Q: The target is a surface-adhesin E family protein from Acidovorax, possibly one domain of it: MWLTITGDPQSATTDTVEVDATSAMAFESMRMVKLRVNRARPRTGFDGNPYQSYYSTAIVDCTEQKAWHRTLSLFEMPLWRGKMRIADSTEGEGREVSFAEMASNPRDRLIKAACAIALRGS

The starting binder is a nanobody, numbered sequentially along its chain: EVQLVESGGGLVQAGDSLRLSCTASGRTINSAVMAWFRQAPGKEREFVSVIFLSNGKTDYADSVRGRFSISADSAKNTVYLQMNSLKPEDTAVYYCAVDYKGSILDVDDENGYDHWGQGTQVTVSS

Backbone model:
């Protein structure tokens, strides 16, 4: 179940960030959450190739108020359509979650939402 | 320690050309992602251009596309920004930035770059 942090998941031309609250995992101050992002316009990614939407598995550190994309599944089309290319970063910290040029940047709201997920017994 | 030093800024007239340089020290730029940003008075810092040294790909903000050209000389550990057909709207402090850690997702996200230069002023008079 996707929870909309900002935007409209049915609009190809709207910047949208959603988190899947039902798949979230919590351990101490850490959260692992799945998120999906649509960009209003094509963007140039870290590999020099375009994307316009992606799925991510992100790690959120609730004490430090930071988050990183652990894995990324990138789409050149909006709304998670078409061919997917995987940008798997299994080494290091991963790519920091940041939403350049989004009005009312939702980064802090995403972190707040993830950190509101209740801890469960292991 | 990585340091970036910009040079080549100055006062020019509208329509003129200017070439900025950014020289890195402390680490080679061979496979880095290097970018130019600028900040006009009273405005937020904005993306200008990027070059991927690993594969030679480049990209530009729409406001400069067709007028500005980014290039690199790896032997000199230097990235250049050739600015043609300058307009008063191009007046800004120009900063170079580098991502060695692979922390960026979007090339235009200033928060993803590891190191920044001190900036060089470009002033375009009408």
């Amino acid at each position: 179940m996707w929870l909309t942090i900002t935007g409209d998941p049915q609009s190809a031309t709207t910047d949208t960030v959603e988190v899947d609250a039902t798949s979230a995992m919590a351990f101490e101050s850490m959260r692992m959450v799945k998120l999906r992002v649509n960009r209003a316009r094509p963007r140039t990614g870290f590999d020099g190739n375009p994307y316009q939407s992606y799925y991510s598995t992100a790690i959120v550190d609730c004490t430090e108020q930071k988050a990183w994309h652990r894995t990324l599944s990138l789409f050149e089309m909006p709304l998670w359509r078409g061919k997917m290319r995987i940008a798997d970063s299994t080494e290091g910290e991963g790519r920091e979650v940041s939403f350049a040029e989004m009005a009312s940047n939702p980064r802090d709201r995403l972190i707040k939402a993830a950190c509101a997920i209740a801890l469960r017994g292991s | 320690e990585v340091q970036l030093v910009e040079s080549g800024g100055g006062l020019v007239q509208a329509g003129d050309s200017l070439r900025l340089s950014c020289t890195a020290s402390g680490r080679t730029i061979n496979s880095a992602v290097m970018a130019w940003f600028r900040q006009a008075p009273g405005k937020e810092r904005e993306f200008v251009s990027v070059i991927f040294l690993s594969n030679g790909k480049t990209d530009y903000a729409d406001s400069v596309r067709g007028r500005f050209s980014i290039s690199a000389d790896s032997a000199k550990n230097t990235v250049y920004l050739q600015m043609n057909s300058l307009k008063p709207e191009d007046t800004a402090v120009y900063y170079c930035a580098v991502d060695y850690k692979g922390s960026i997702l979007d090339v235009d996200d200033e928060n993803g770059y590891d190191h920044w230069g001190q900036g060089t002023q470009v002033t375009v008079s009408s």

A: All structures and binding outcomes here are computed, not measured.

Q: In the binder's CDR3, L105 packs on target Y54 and hydrogen-bonds to F46, backbone to backbone. Binder D108 pairs with target R43 but lies near the like-charged E101. Rate L105M with D108W as a modification to binding.

A: Most likely very beneficial, and this becomes the working design. M105 keeps the backbone bond and touches target Y51, Y54, H69, L72 and L74, while W108 packs on E101. Broader packing or relief of charge repulsion could outweigh the lost salt bridges, including binder D106's with R39, but this mutant cannot separate the two.

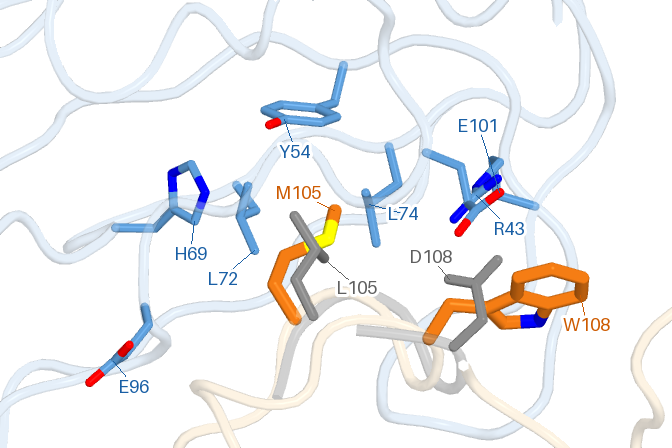
L105M and D108W near target R43, Y54, L72 and E101, with old side chains gray, new ones orange and target residues blue. Dashes in these pictures mark polar contacts in a single prediction; only those that persist from model to model count as bonds in the text.

Q: Binder D106, in CDR3, forms a salt bridge with target R43 and a hydrogen bond with Y51. What affinity change is expected for D106E?

A: None to speak of is predicted, so D106 stays. Glutamate keeps those partners and also reaches target R39. Either acid seems to suit this positively charged spot.

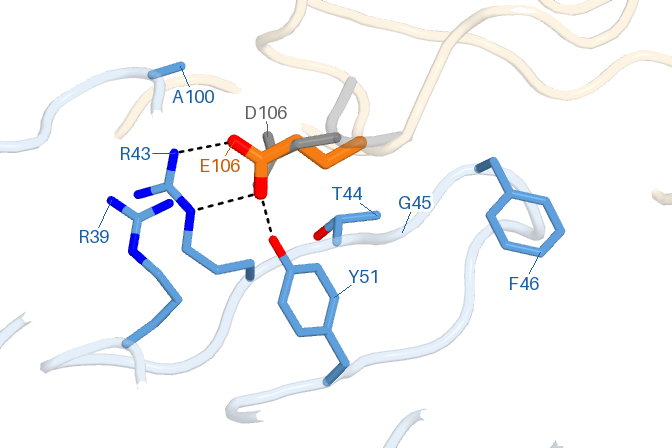
D106E beside target R39, R43 and Y51.

Q: Binder M105 lies against target Y51, Y54, H69, L72 and L74. Does M105L strengthen the hold?

A: Yes, predicted binding strengthens, and the replacement is kept. Leucine gives up L74, but binder D106 regains target R39, and binder N55 bonds to the backbone of D47. The less flexible leucine may fit this patch better. Only D108W now differs from the start, so it accounts for the gain so far.

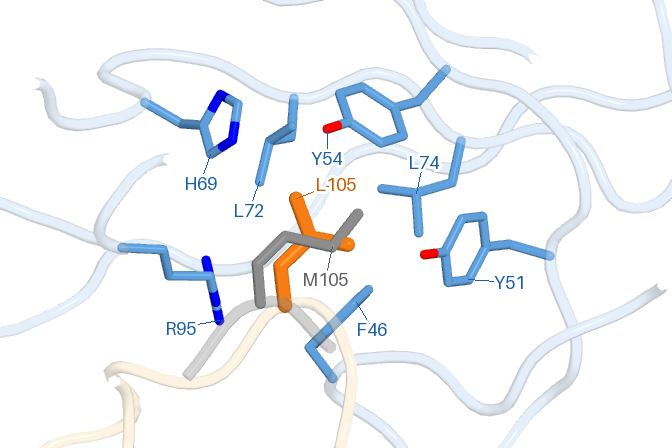
M105L among target Y51, Y54, H69, L72 and L74.

Q: In CDR2, binder F52 rests on target T44, F46, D47 and G48. How would you rate F52Y?

A: Very harmful, most likely, and it is dropped. No reliable binding pose emerges. Perhaps the ring sits too snugly against the target to admit a hydroxyl.

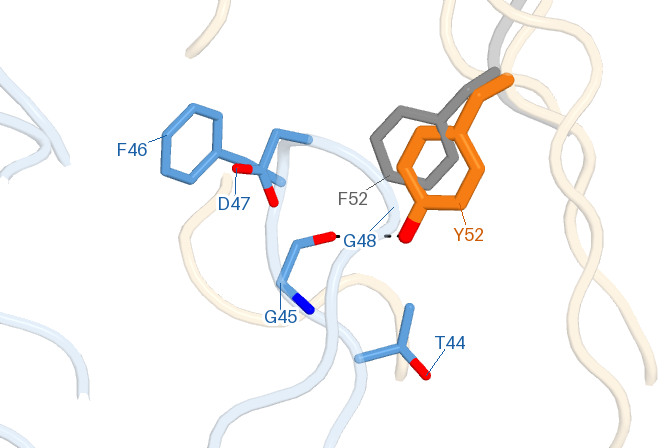
F52Y beside target T44, F46, D47 and G48.

Q: Binder D59, also in CDR2, touches and hydrogen-bonds to target T44. What is expected of D59Q?

A: A decrease in predicted affinity, so D59 remains. Glutamine keeps the hydrogen bond but not the packing, and binder D109 loses contacts with target S98 and A100. Aspartate's short reach or its charge may matter.

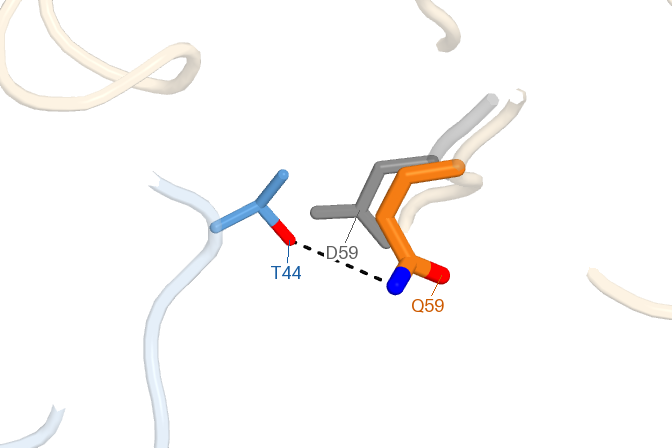
D59Q beside target T44.

Q: Binder F52 covers target T44 and F46 through G48, while binder L105 meets Y51, Y54, H69 and L72. Do F52M and L105F together tighten binding?

A: No, modelled binding gets much weaker, and neither is kept. M52 touches only target G48, while F105 adds packing on F46 and L74. Losing the flat ring at 52 or crowding 105 could be responsible.

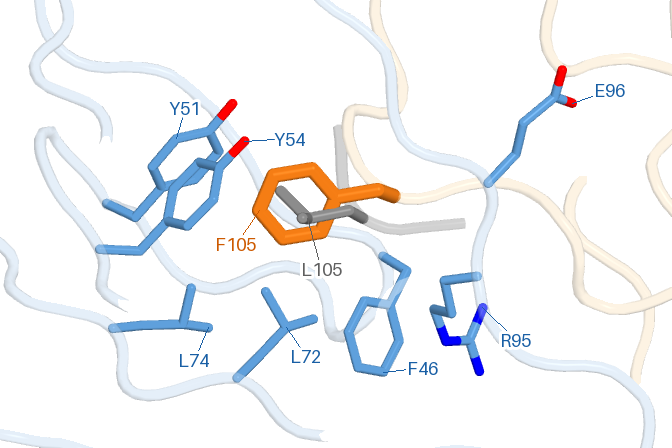
L105F near target F46, Y51, Y54, L72 and L74.

Q: Binder D59 bonds to target T44, and binder N111, in CDR3, only grazes E96 and S98. Rate D59F with N111R.

A: Probably very harmful, so both are set aside. The binder shifts, F59 packs on target T44 and G48 without the hydrogen bond, and neighbouring CDR2 contacts disappear. R111 touches S98 but approaches the target's R107. Either bulk at 59 or that repulsion may be the cause.

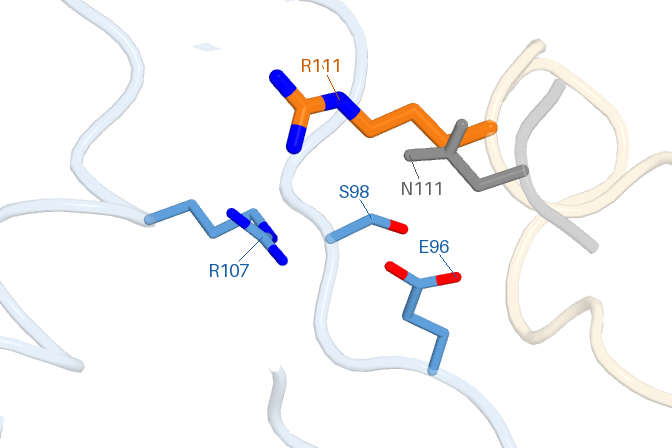
N111R near target E96, S98 and R107.

Q: What affinity change is expected for F52H, at the binder ring lying over target T44 and F46 through G48?

A: A decrease is predicted, and phenylalanine stays. Histidine bonds to the backbone of target F46 and still touches D47 and G48, but loses packing on T44 and F46. A polar bond apparently cannot replace that nonpolar coverage.

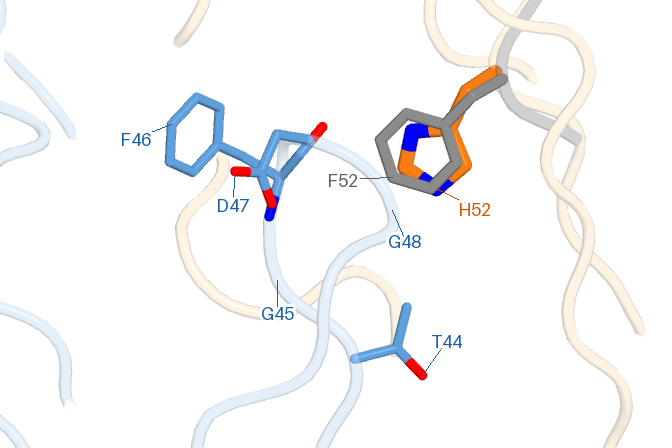
F52H beside target T44, F46, D47 and G48.

Q: Binder L105 sits against target Y51, Y54, H69 and L72. Binder D109, in CDR3, touches S98 and bonds to A100's backbone. Does L105W with D109Q strengthen the hold?

A: No, computed binding falls sharply, and the pair is discarded. The pose moves, leaving W105 packed on target L72 and R95, away from both tyrosines. Q109 retains only S98, and binder D106 loses R39. Tryptophan may be too large, though D109Q could share the blame.

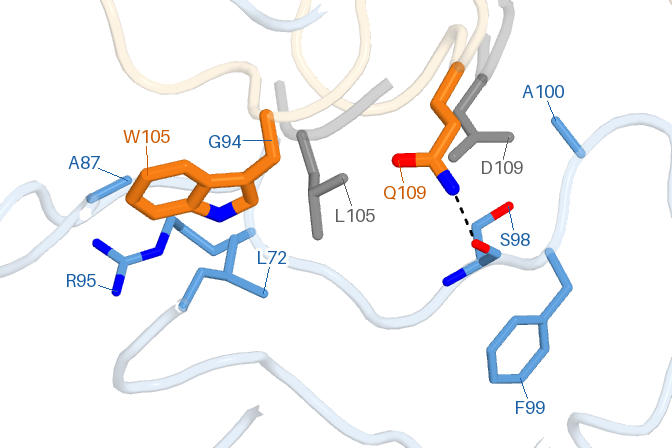
L105W and D109Q near target L72, R95, S98 and A100.

Q: In CDR3, binder K101 brushes target T90 and E91, while binder D106 engages R39, R43 and Y51. Rate K101S with D106S.

A: Most likely very harmful, and neither is carried forward. The binder cannot be placed with confidence. Removing the acid from two target arginines is the likelier cause, although K101S is not tested alone.

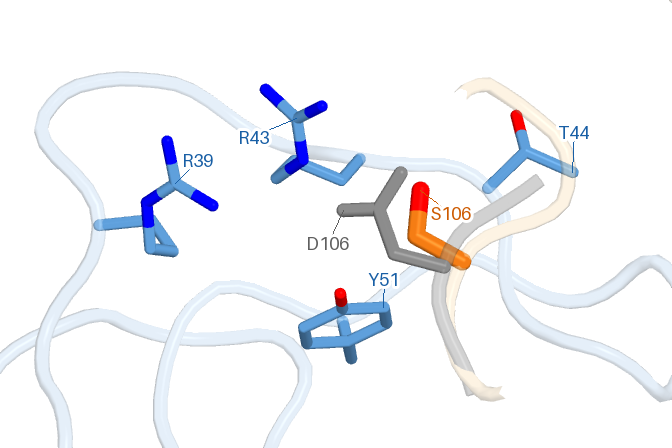
D106S near target R39, R43 and Y51.

Q: What is expected of D59W, which replaces the binder aspartate bonded to target T44?

A: A large drop in predicted affinity, so it is dropped. No dependable pose is found. As with glutamine and phenylalanine, a larger, uncharged side chain seems ill-suited here.

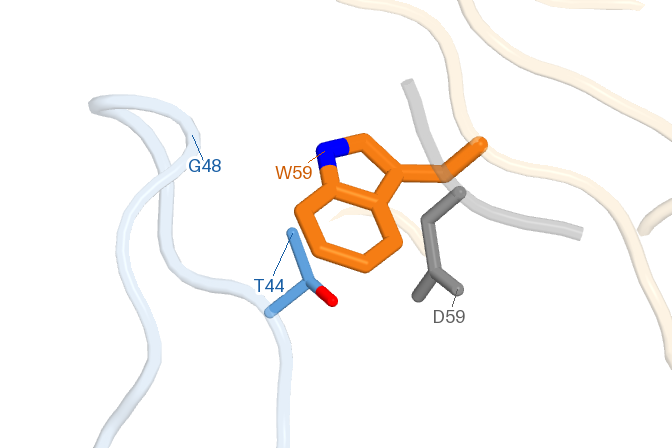
D59W near target T44 and G48.

Q: Binder L105 contacts target Y51, Y54, H69 and L72. Does L105F alone strengthen binding?

A: No, predicted binding is much weaker, and leucine stays. The ring adds packing on target F46 and L74, but binder N55 and D109 lose their bonds to the backbones of D47 and A100. Extra bulk may unsettle the surrounding interface, so touching more residues need not help.

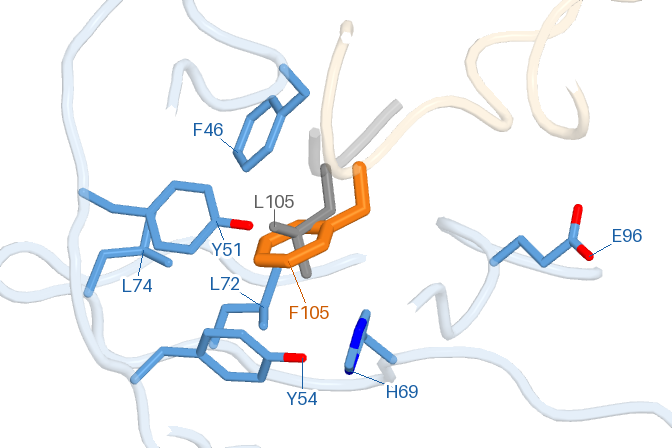
L105F among target F46, Y51, Y54, H69, L72 and L74.

Q: In CDR3, binder G102 bonds through its backbone to target R95, and binder S103 skims G94, R95 and E96. Rate G102E with S103W.

A: Very harmful, most likely, so both are left behind. E102 finds no lasting partner, while W103 packs on target H69, L72, A87 and G94. Binder I104 switches its backbone bond from R95 to F46, and CDR2 loses contacts. Accommodating the tryptophan may rearrange the loop, but neither replacement is isolated.

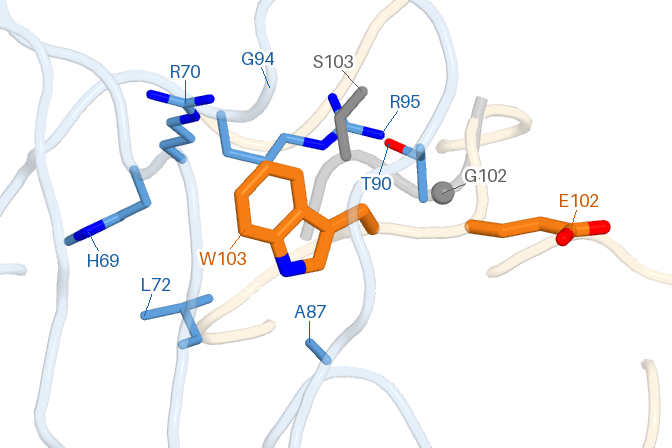
S103W and G102E near target H69, L72, G94 and R95, with the old binder laid onto the new pose.

Q: Binder K101 hardly reaches target T90 and E91, binder V107 in CDR3 packs on and backbone-bonds to T44, and binder W108 rests on E101. What is expected of K101R, V107A and W108R together?

A: An increase in predicted affinity, and all three enter the working design. Binder R101 and G102 make backbone bonds to target T90, and A107 keeps the T44 contacts. R108 forms a salt bridge with target E101, despite lying near R43. That charge pairing plausibly helps, but the credit belongs to the trio.

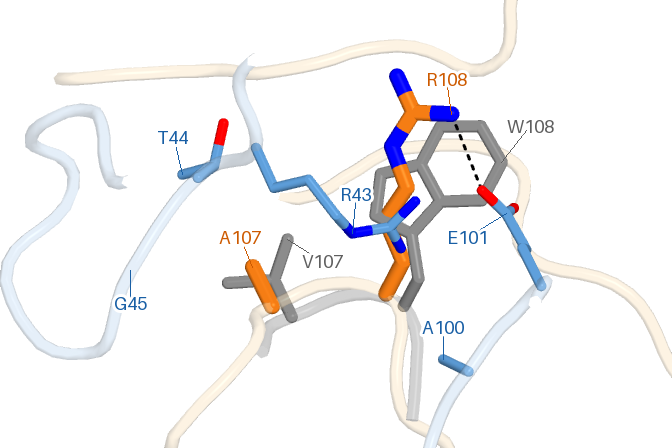
W108R and V107A near target R43, T44 and E101.

Q: Binder L105 packs on target Y51, Y54, H69 and L72, while binder D109 now bonds to S98 and touches A100. Does L105I with D109V improve the hold?

A: No, modelled binding weakens, and neither is kept. I105 leaves both target tyrosines and picks up R95, while V109 touches A100 and E101 but loses the S98 bond. The bonds to T90 also go. Isoleucine's branching or the missing polar group could explain it.

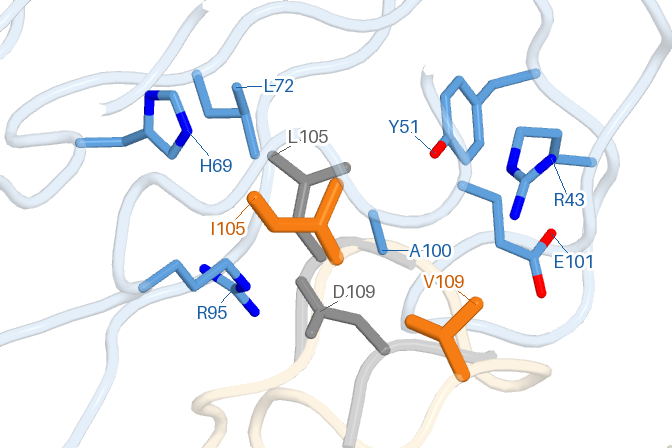
L105I and D109V near target Y51, H69, L72, A100 and E101.

Q: Binder G102 makes backbone bonds to target T90 and R95. Rate G102Q.

A: Neutral, most likely, so glycine remains. Glutamine keeps both bonds, which suggests that this position contributes mainly through its main chain.

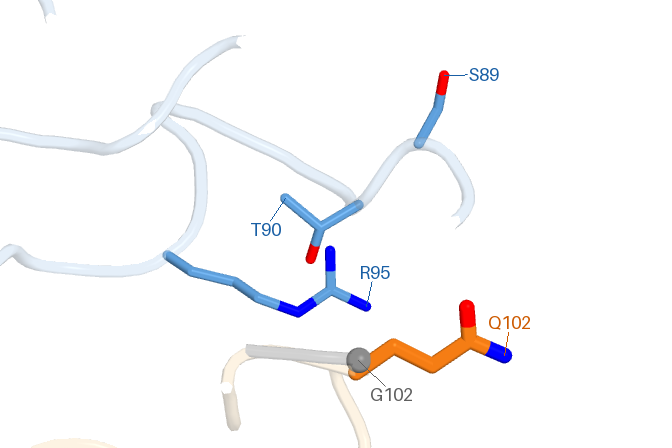
G102Q beside target S89, T90 and R95.

Q: Binder D59 bonds to target T44, and binder L105 pairs its backbone with F46 while packing on the Y51 and Y54 patch. What is expected of D59H with L105P?

A: A large decrease in predicted affinity, and both are dropped. H59 trades its bond to target T44 for one to G48's backbone. P105 touches only L72 and R95, and the F46 bond disappears. Proline lacks a backbone NH, which may explain that loss, though either replacement could hurt.

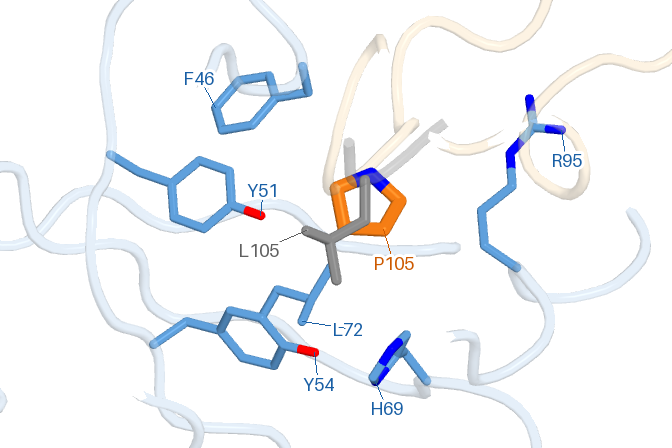
L105P near target F46, Y51, Y54, L72 and R95.

Q: Binder D106 pairs with target R39 and R43 and bonds to Y51, while binder R108 pairs with E101. Do D106N and R108L strengthen binding?

A: No, predicted binding is far weaker, with no trustworthy pose, and neither is kept. Both side chains lose the charge their salt bridges need. Since uncharged tryptophan serves at 108, losing the acid at 106 is the stronger suspect.

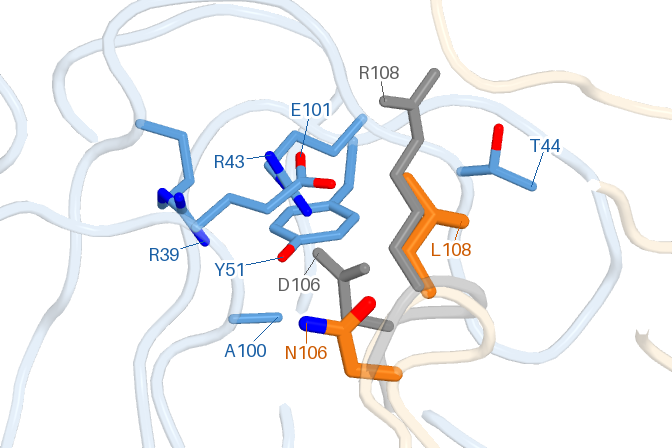
D106N and R108L near target R39, R43, Y51 and E101, with the mutant laid onto the earlier design's pose.

Q: Which design is best overall?

A: The one carrying K101R, V107A and D108R relative to the start. It is predicted to bind far better than the starting nanobody, with a confidently modelled interface: EVQLVESGGGLVQAGDSLRLSCTASGRTINSAVMAWFRQAPGKEREFVSVIFLSNGKTDYADSVRGRFSISADSAKNTVYLQMNSLKPEDTAVYYCAVDYRGSILDARDENGYDHWGQGTQVTVSS

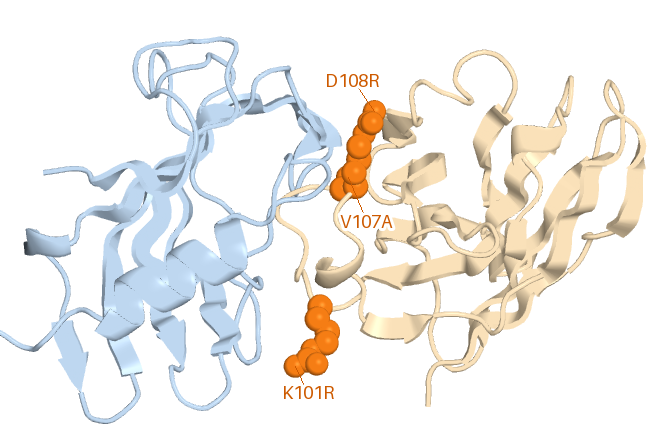
The final complex, with the target pale blue, the binder pale orange and side chains that differ from the start as orange spheres.

Q: What does this target want from a binder?

A: The predictions favor a CDR3 that pairs its backbone with target T44 and F46, through binder positions 107 and 105. Leucine suits the Y51, Y54, H69 and L72 patch best: methionine does less well and phenylalanine much worse, while tryptophan, isoleucine and proline appear only in unfavorable pairs.

They favor an acid at binder 106, aspartate or glutamate, facing target R39 and R43. At binder 108, beside target E101, tryptophan beats aspartate, and arginine features in the best design alongside binder R101 and A107. Binder 102 accepts glycine or glutamine, and both mutants that replace binder D109 fare worse, though neither isolates it.

In CDR2, they favor phenylalanine at 52 over the target's T44 to G48 stretch, and aspartate at 59 against T44. The changes to avoid are polar rings at 52, larger side chains at 59, aromatic bulk at 105 and, probably, loss of the negative charge at 106.